Side chains against Hypoxic response protein 1: a worked tutorial

The target is Hypoxic response protein 1, from Planctomycetota (the sequence shown may be one domain of it): MSTKTTSEILIHSVMQRTPIKVYDSDTIIDAVDRMREHHISALPVIDEGGYLQGILTVNDLLRLVQDAGSKVMDDFPLYEDCYWVTELIRETLGTNEVTSAMTAAPVEASLDDTLKDVSKLMVEHQVHHVPVVGTDHKLLGIITTIDMVRLIADGVLD
The starting binder, a minibinder of 72 residues: EERFARIAASSPEGRRYLFKQFIEYIEYYQTGKISDRELYDFLMELSEVARFNGDEPLAFFLYFLADLLRRD

Folding the sequences together gives this model.
């Protein structure tokens, strides 16, 4: 029943501890399928040992589409070439590993960070999803801007 | 804009214009100049255009991206 300040709450007490994730050997299509299945917009990318390699977000997917489309618009001035855009996008999504599109050095939090620390990271770096890692860099959880809003709505925060 | 997009897609010139707009809209979204809802609406319209042109994989991908924006 007591409310707490953001400096009193350690991130490990409120983070999502079993985040949906993908492996660095998965394809972008594999990642897209997991995002759709679980209705989520970001996936931590780990290696076989569970060590965080990066994060794949909807913005990364949008950038990939933008890059492919820009190349076609530069190289093919006539509309009948628009099928090349479709093919390039499909080929890129279907054959490339997630590591080719992900953010390889995401903003990270540690278990000892407070909710205030992570909120500042989110604002400063303009990110909505922050993976939480151990001192060994294994992925331990994830915290999102929606999680912050939920804590307010539930009365945990002032 | 959604109605214009469908009308423009009936011609080759219109489809190139729509694709150019799509690329610009992604940039606007990533720089905060348009909202999630605005990009969602545009992606849904482009998904219909892709489906009309018989590109079911692209239509599904565009619809999926739009759906993710709604979830966030």
């Amino acid at each position: 029943m007591s409310t707490k300040t953001t400096s009193e709450i350690l991130i490990h007490s409120v983070m999502q501890r079993t985040p949906i994730k993908v492996y660095d050997s998965d394809t972008i299509i594999d990642a897209v399928d997991r995002m759709r299945e679980h209705h989520i917009s970001a996936l931590p990318v780990i290696d076989e040992g569970g060590y965080l390699q990066g994060i794949l977000t909807v913005n990364d997917l949008l950038r990939l589409v933008q890059d492919a489309g820009s190349k076609v618009m530069d190289d093919f001035p006539l509309y009948e070439d628009c099928y090349w855009v479709t093919e390039l996008i499909r080929e890129t999504l279907g054959t490339n590993e997630v590591t080719s599109a992900m953010t390889a050095a995401p903003v990270e939090a540690s278990l000892d960070d407070t909710l205030k620390d992570v909120s500042k990271l989110m604002v400063e770096h303009q990110v909505h999803h922050v993976p939480v890692v151990g001192t060994d860099h294994k992925l331990l959880g994830i915290i999102t801007t929606i999680d912050m809003v939920r804590l307010i709505a539930d009365g945990v925060l002032d | 804009e959604e109605r214009f997009a469908r009308i423009a897609a009936s011609s080759p010139e219109g489809r190139r214009y729509l694709f150019k707009q799509f690329i610009e809209y992604i940039e606007y979204y990533q720089t905060g100049k348009i909202s999630d809802r605005e990009l969602y609406d545009f992606l849904m319209e482009l998904s219909e255009v892709a489906r009309f042109n018989g590109d079911e994989p692209l239509a599904f991908f565009l619809y999926f991206l739009a759906d993710l924006l709604r979830r966030d």

Every structure and every binding outcome described here is computed, not measured in a laboratory.

1. What is the net effect on binding when the running best, for now the starting binder, is altered to give the R15Y, L68Q variant? No net effect is predicted. R15Y replaces a long, charged side chain on the binder's helix 2 with an aromatic one, while L68Q makes a greasy position on helix 4 polar. Neither the starting binder nor this variant can be placed on the target with confidence, so no contact explains the tie. The running best stays as it is.

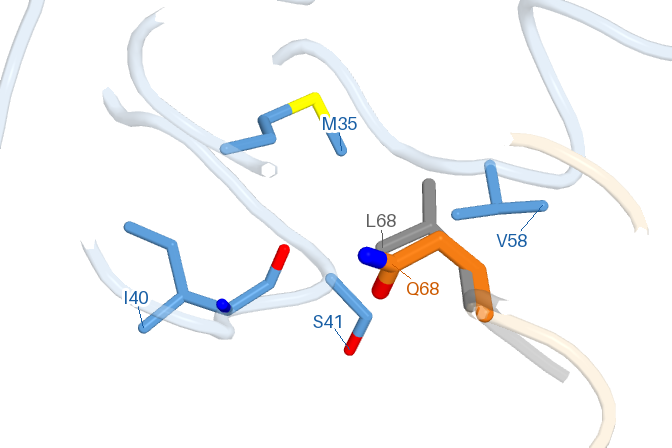
Close-up of the binder substitution L68Q, with the old side chain in gray, the new one in orange and target residues M35, I40, S41 and V58 in blue. Throughout, dashed lines are the polar contacts of just the one model drawn; only those that persist from model to model count as bonds in the text.

2. Is the pair R16I and I23V likely to be harmful to binding? Yes, it is predicted to be harmful. Both substitutions are on the binder's helix 2: R16I swaps a positive charge for a nonpolar side chain, and I23V trims a nonpolar one slightly. Again the model offers no trustworthy placement before or after, so the contacts cannot say which change does the damage. Neither is carried forward.

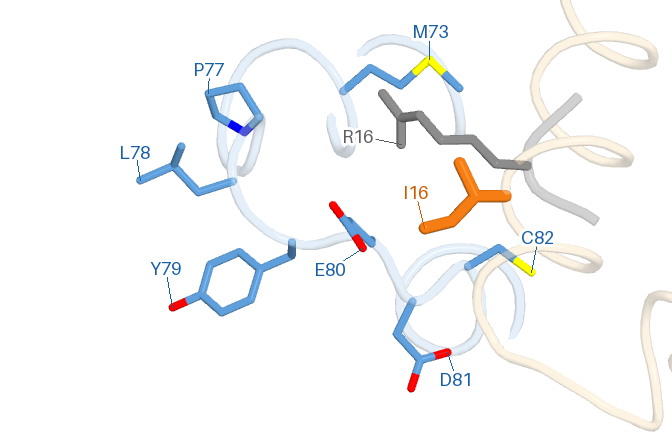
Close-up of the binder substitution R16I, with target residues M73, P77, L78, Y79, E80, D81 and C82.

3. Weaker or stronger: the binder with F61N and L65F? Neither, according to the prediction. Both positions are on helix 4. F61N gives up an aromatic ring for a small polar group, whereas L65F exchanges one nonpolar side chain for a larger, aromatic one. With no dependable pose on either side of the comparison, it is impossible to tell whether the two cancel out or simply matter little. The running best is unchanged.

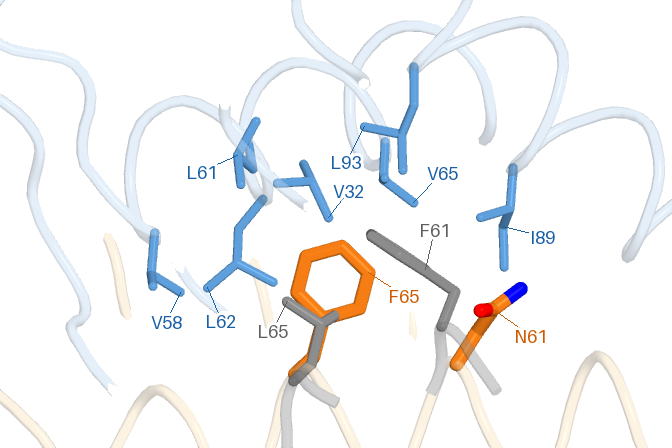
Close-up of the binder substitutions L65F and F61N, with target residues V32, V58, L61, L62, V65, I89 and L93.

4. Does the double substitution R15Y, R16F leave the binding affinity of the binder intact? Yes, the predicted affinity is about the same. Two neighbouring positive charges on helix 2 become aromatic rings. In the new model, F16 rests against the target's M73 and C82, a reasonable match between nonpolar surfaces, but Y15 finds no lasting partner. The old arginines have no reliable placement to compare with, so what F16 replaces is unknown. The running best remains the starting binder.

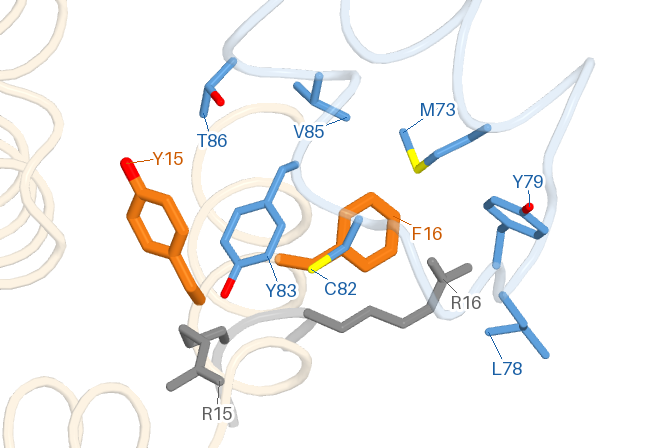
Close-up of the binder substitutions R16F and R15Y, with target residues M73, L78, Y79, C82, Y83, V85 and T86.

5. Claim: the F22V, L68F variant and the running best bind the target about equally. True or false? False; the variant is predicted to bind worse. F22V shrinks an aromatic side chain on helix 2, and L68F enlarges a nonpolar one on helix 4. Both positions stay greasy, so only size and shape change. Without a confident pose for either binder, the loss cannot be assigned to one position. Both substitutions are dropped.

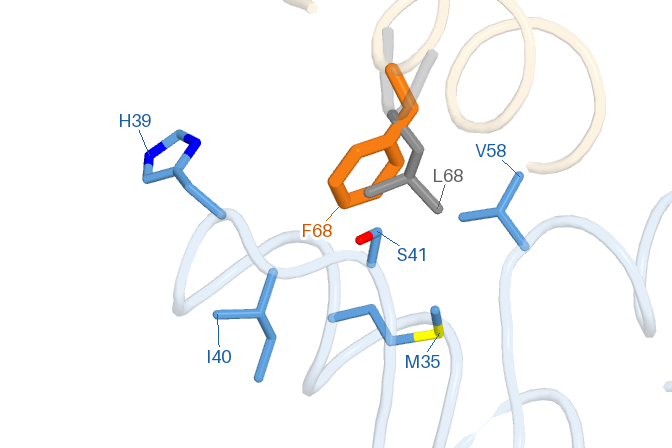
Close-up of the binder substitution L68F, with target residues M35, H39, I40, S41 and V58.

6. I'd welcome your opinion on whether Q30N with F61L pushes the affinity of the binder up or down. Neither direction, it seems from the prediction. Q30N shortens a polar side chain on helix 2, and F61L swaps an aromatic for a smaller nonpolar residue on helix 4. Each keeps the broad character of what it replaces, which may be why little changes, though no reliable pose is available to check this. The running best carries on as before.

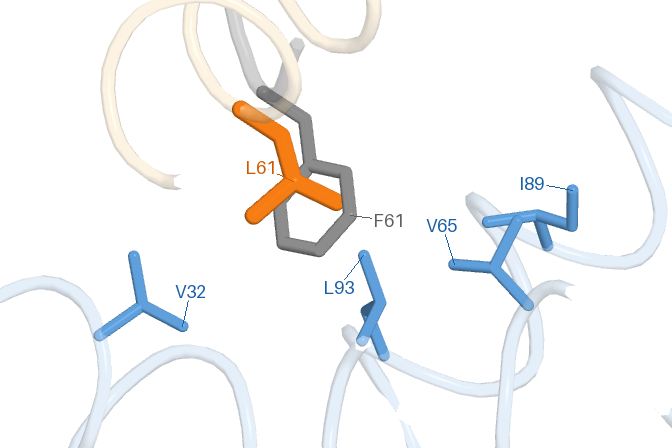
Close-up of the binder substitution F61L, with target residues V32, V65, I89 and L93.

7. What is the net effect on binding when the running best is altered to give the K20I, L65H variant? A net loss in binding is predicted. K20I removes a positive charge from helix 2, and L65H puts a polar ring where helix 4 has a leucine. Position 65 accepts phenylalanine in step 3, so a preference for nonpolar side chains there is possible. K20I changes at the same time, however, and neither pose is dependable. Both are set aside.

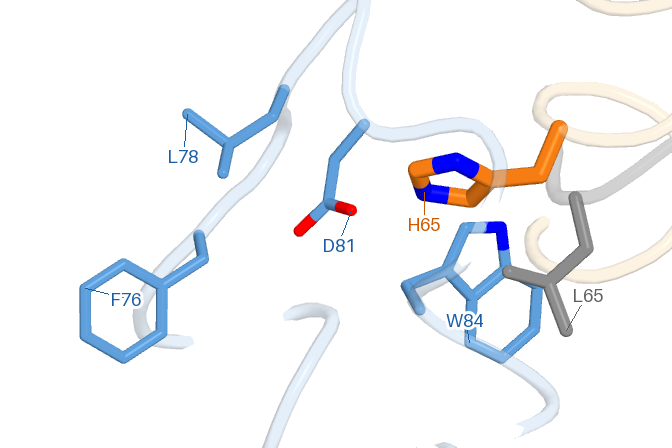
Close-up of the binder substitution L65H, the old binder laid onto the new pose, with target residues F76, L78, D81 and W84.

8. Is L58P together with D72P likely to be harmful to binding? No, it is likely beneficial: the variant is predicted to bind better and becomes the running best. It also settles into a usable pose. P58, at helix 4, lies against the target's T86, I89 and R90. P72, at the end of the chain, touches I146, while its backbone hydrogen-bonds to S41. Replacing the charged D72 with a nonpolar residue probably suits I146, but the pair is tested together and neither proline can claim the gain.

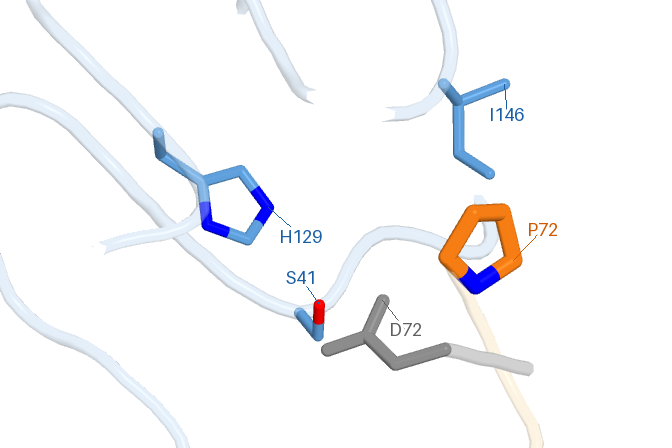
Close-up of the binder substitution D72P, with target residues S41, H129 and I146.

9. Weaker or stronger: the binder with D55E and L69M, now built on the version with P58 and P72? Neither, by prediction. D55, in the loop before helix 4, hydrogen-bonds to the target's T86, lies against it, and forms a salt bridge with R90. E55 does all of this too, presumably because it keeps the negative charge. On helix 4, L69 has no lasting contact, and M69 only grazes the target's V58 and L62. The running best stays put.

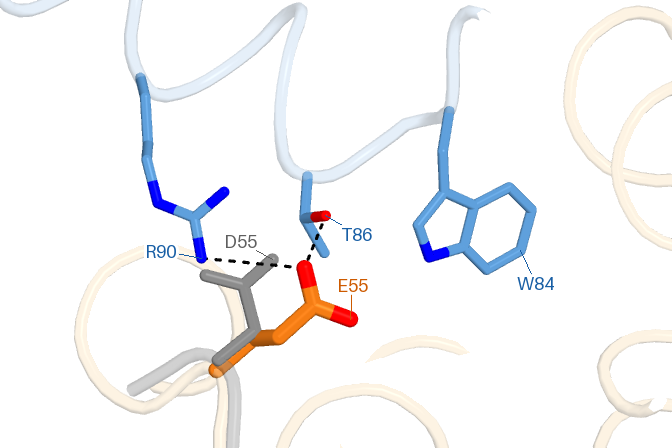
Close-up of the binder substitution D55E, with target residues W84, T86 and R90.

10. Does the double substitution R15P, R71N leave the binding affinity of the binder intact? No, the predicted affinity drops. In the running best, R15 on helix 2 lies along the target's W84, and R71 near the chain's end rests on H39. Both substitutions replace a long side chain with a shorter one, which probably costs reach. The variant no longer has a trustworthy pose, so the fate of each contact, and each substitution's share of the loss, stays open. The running best is kept.

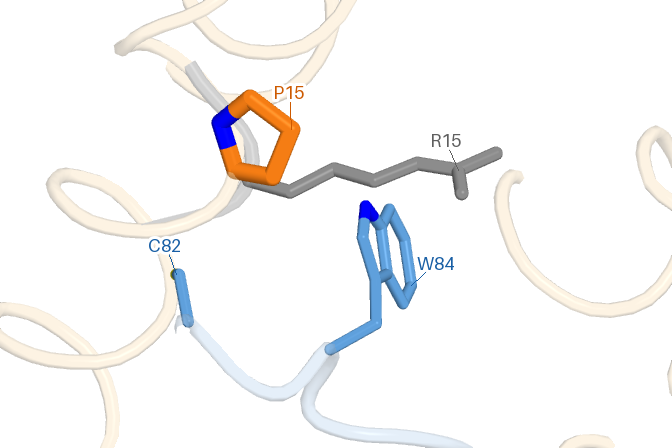
Close-up of the binder substitution R15P, with target residues C82 and W84.

11. Claim: the D55L, P58F variant and the running best bind the target about equally. True or false? True, about equally, as far as the prediction goes. L55 loses D55's bonds to the target's T86 and R90. F58 leaves T86, I89 and R90 for W84 and V85, as the whole binder shifts. Binder residues F61, L65 and R71 gain the target's L88, V65 and I40 respectively, while F19 and F22 let go of V85 and F60 of R36. The gains probably offset the losses. Neither substitution is carried forward.

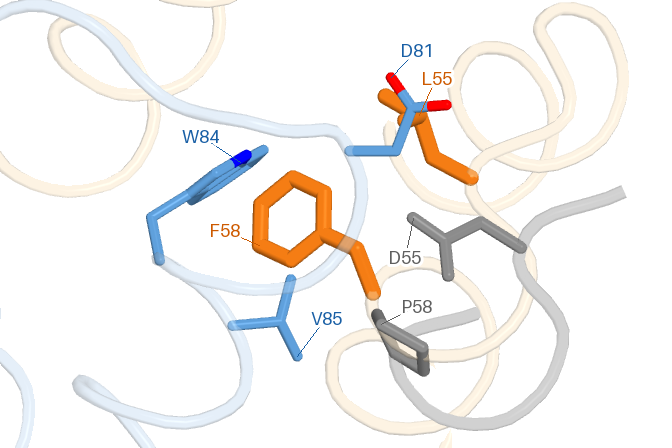
Close-up of the binder substitutions P58F and D55L, the old binder laid onto the new pose, with target residues D81, W84 and V85.

12. I'd welcome your opinion on whether Q30L with L68V pushes the affinity of the binder up or down. Up, and by a large margin in the prediction; this variant is the new running best. On helix 2, Q30 merely brushes the target's N59, L62, R63 and Q66, whereas L30 sits firmly against N59, L62 and R63. Nonpolar leucine is probably the better partner for L62. On helix 4, V68 keeps the contacts of L68 with S41 and V58. Elsewhere, binder residues I23, E27 and L46 pick up the target's M73, Q66 and V85, while L65 loses L61. The contacts point towards L30, but V68 may contribute.

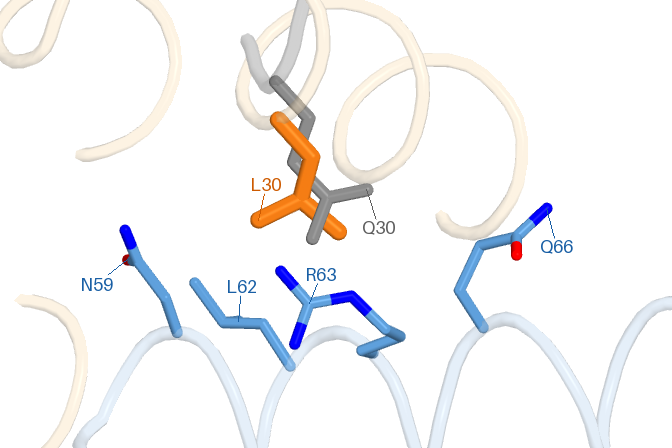
Close-up of the binder substitution Q30L, with target residues N59, L62, R63 and Q66.

13. What is the net effect on binding when the running best is altered to give the L18R, I23L variant? A net loss in binding is predicted. Both positions are on helix 2. R18 still touches the target's W84, as L18 does, although it brings a charge. L23 keeps G69 but gives up Q66 and M73, which I23 reaches. Binder residues A9, R16 and E27 also lose W84, F76 and Q66. This thinner interface probably accounts for the drop, with the blame unassigned between the two. The running best is unchanged.

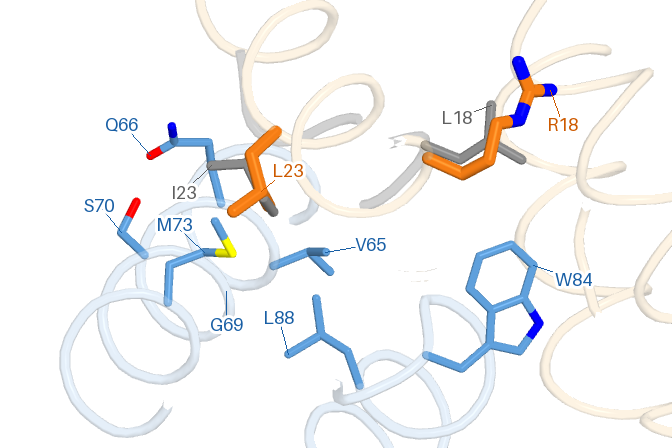
Close-up of the binder substitutions I23L and L18R, with target residues V65, Q66, G69, S70, M73, W84 and L88.

14. Is R16M together with F61Q likely to be harmful to binding? Yes, and the predicted harm is large. On helix 2, M16 keeps R16's contact with the target's F76 and adds E80. On helix 4, F61 nestles against V32, I89 and L93, but Q61 holds only I89; a polar side chain is probably a poor match for that greasy patch. Binder F22 gains L88 and I89, and I26 gains V65, yet E27 loses Q66 and F64 loses M35 and V58. F61Q looks the likelier culprit, but R16M is not cleared. Both are discarded.

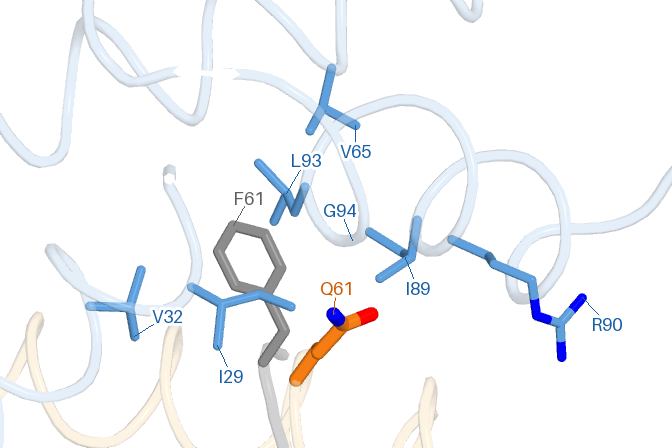
Close-up of the binder substitution F61Q, with target residues I29, V32, V65, I89, R90, L93 and G94.

15. Weaker or stronger: the binder with P12A and P57D? Stronger, by prediction, and it takes over as the running best. P12, on helix 2, has no lasting contact, while A12 meets the target's D81. At helix 4, neither P57 nor D57 holds on to the target, though nearby D55 now also lies against R90. These are modest changes, and they do not fully explain the gain or divide it between the two substitutions.

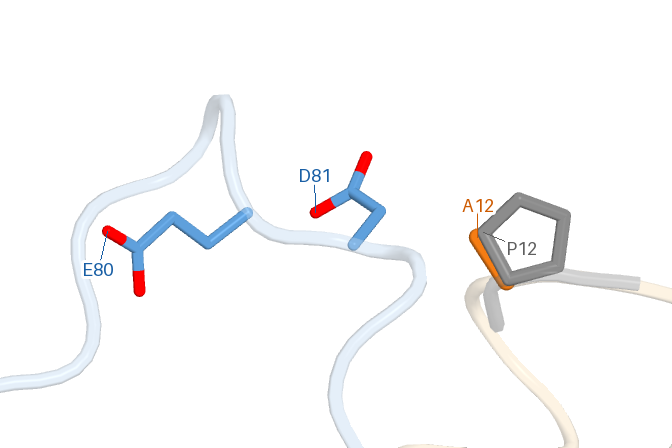
Close-up of the binder substitution P12A, with target residues E80 and D81.

16. Does the double substitution F19V, V68L leave the binding affinity of the binder intact? No, the predicted affinity drops. On helix 2, F19 spans the target's G69, V72, M73, Y83, W84, V85 and L88. V19 keeps only M73, W84 and V85, probably because it is smaller. On helix 4, L68 holds the same S41 and V58 as V68. Binder E27 and the backbone of I23 gain hydrogen bonds to Q66, but I23's packing there goes, K20 loses M73, and R16 trades F76 for M73. The contacts implicate F19V more than V68L, without proving it. The running best stands.

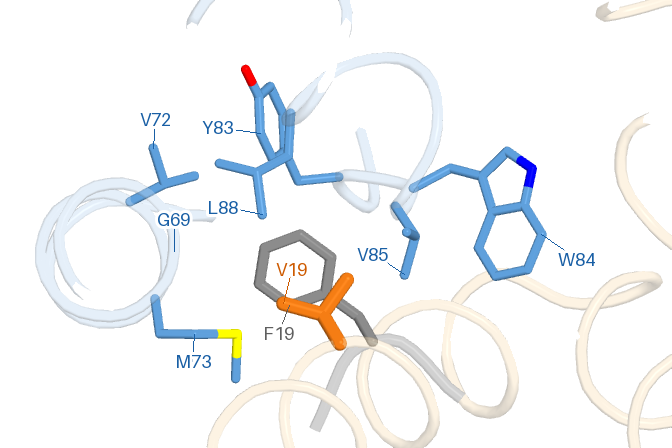
Close-up of the binder substitution F19V, with target residues G69, V72, M73, Y83, W84, V85 and L88.

The overall best is the design from step 15, predicted to bind far better than the starting binder: EERFARIAASSAEGRRYLFKQFIEYIEYYLTGKISDRELYDFLMELSEVARFNGDEDPAFFLYFLADVLRRP

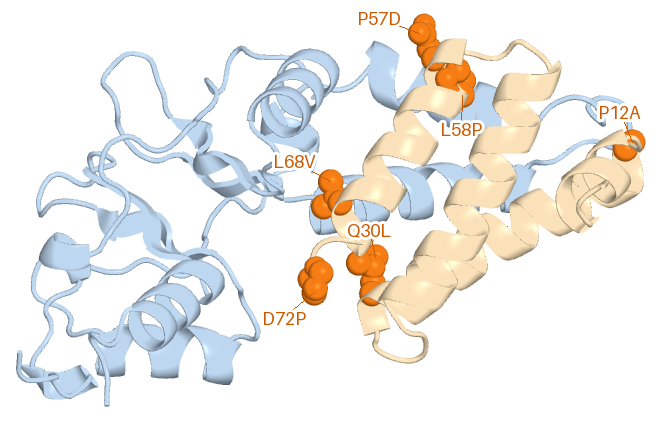
The whole final complex, with the target in pale blue, the binder in pale orange, and the side chains that differ from the start as orange spheres.

What does this target want from a binder? The predictions favor two helices, 2 and 4, that present mostly nonpolar side chains to a greasy surface, with a few charged residues near its edges.

On helix 2, F19 is central, lying across the target from G69 to L88. A large aromatic is favored there, since valine reaches less and comes with a loss. F22 sits beside it against V65, V85 and L88, and I23 against Q66 and G69; variants that change either residue do worse, always with a second substitution present. Leucine at 30 fits N59, L62 and R63 and arrives with the largest gain. L18 and R15 both lean on W84, while R16 touches F76 and its side chain hydrogen-bonds to the backbone of P77.

On helix 4, F61 fills the patch formed by V32, I89 and L93, and F64 covers V32, M35 and R36. Nonpolar side chains look right for both. P58 rests on T86, I89 and R90, and a small nonpolar residue at 68 meets S41 and V58. Just before this helix, an acidic residue at 55 can pair with the positive charge of R90. Aspartate and glutamate serve about equally, but the tie with D55L in a shifted pose suggests the salt bridge is helpful, not essential.

What should be avoided? The predictions speak most strongly against a polar side chain at 61 once the binder is well seated, although asparagine there makes no difference in the poorly placed starting binder, and R16M shares the blame for the glutamine result. They also disfavor shrinking F19, adding a charge at 18, and putting proline at 15, each with the doubt that comes from changing two residues at once.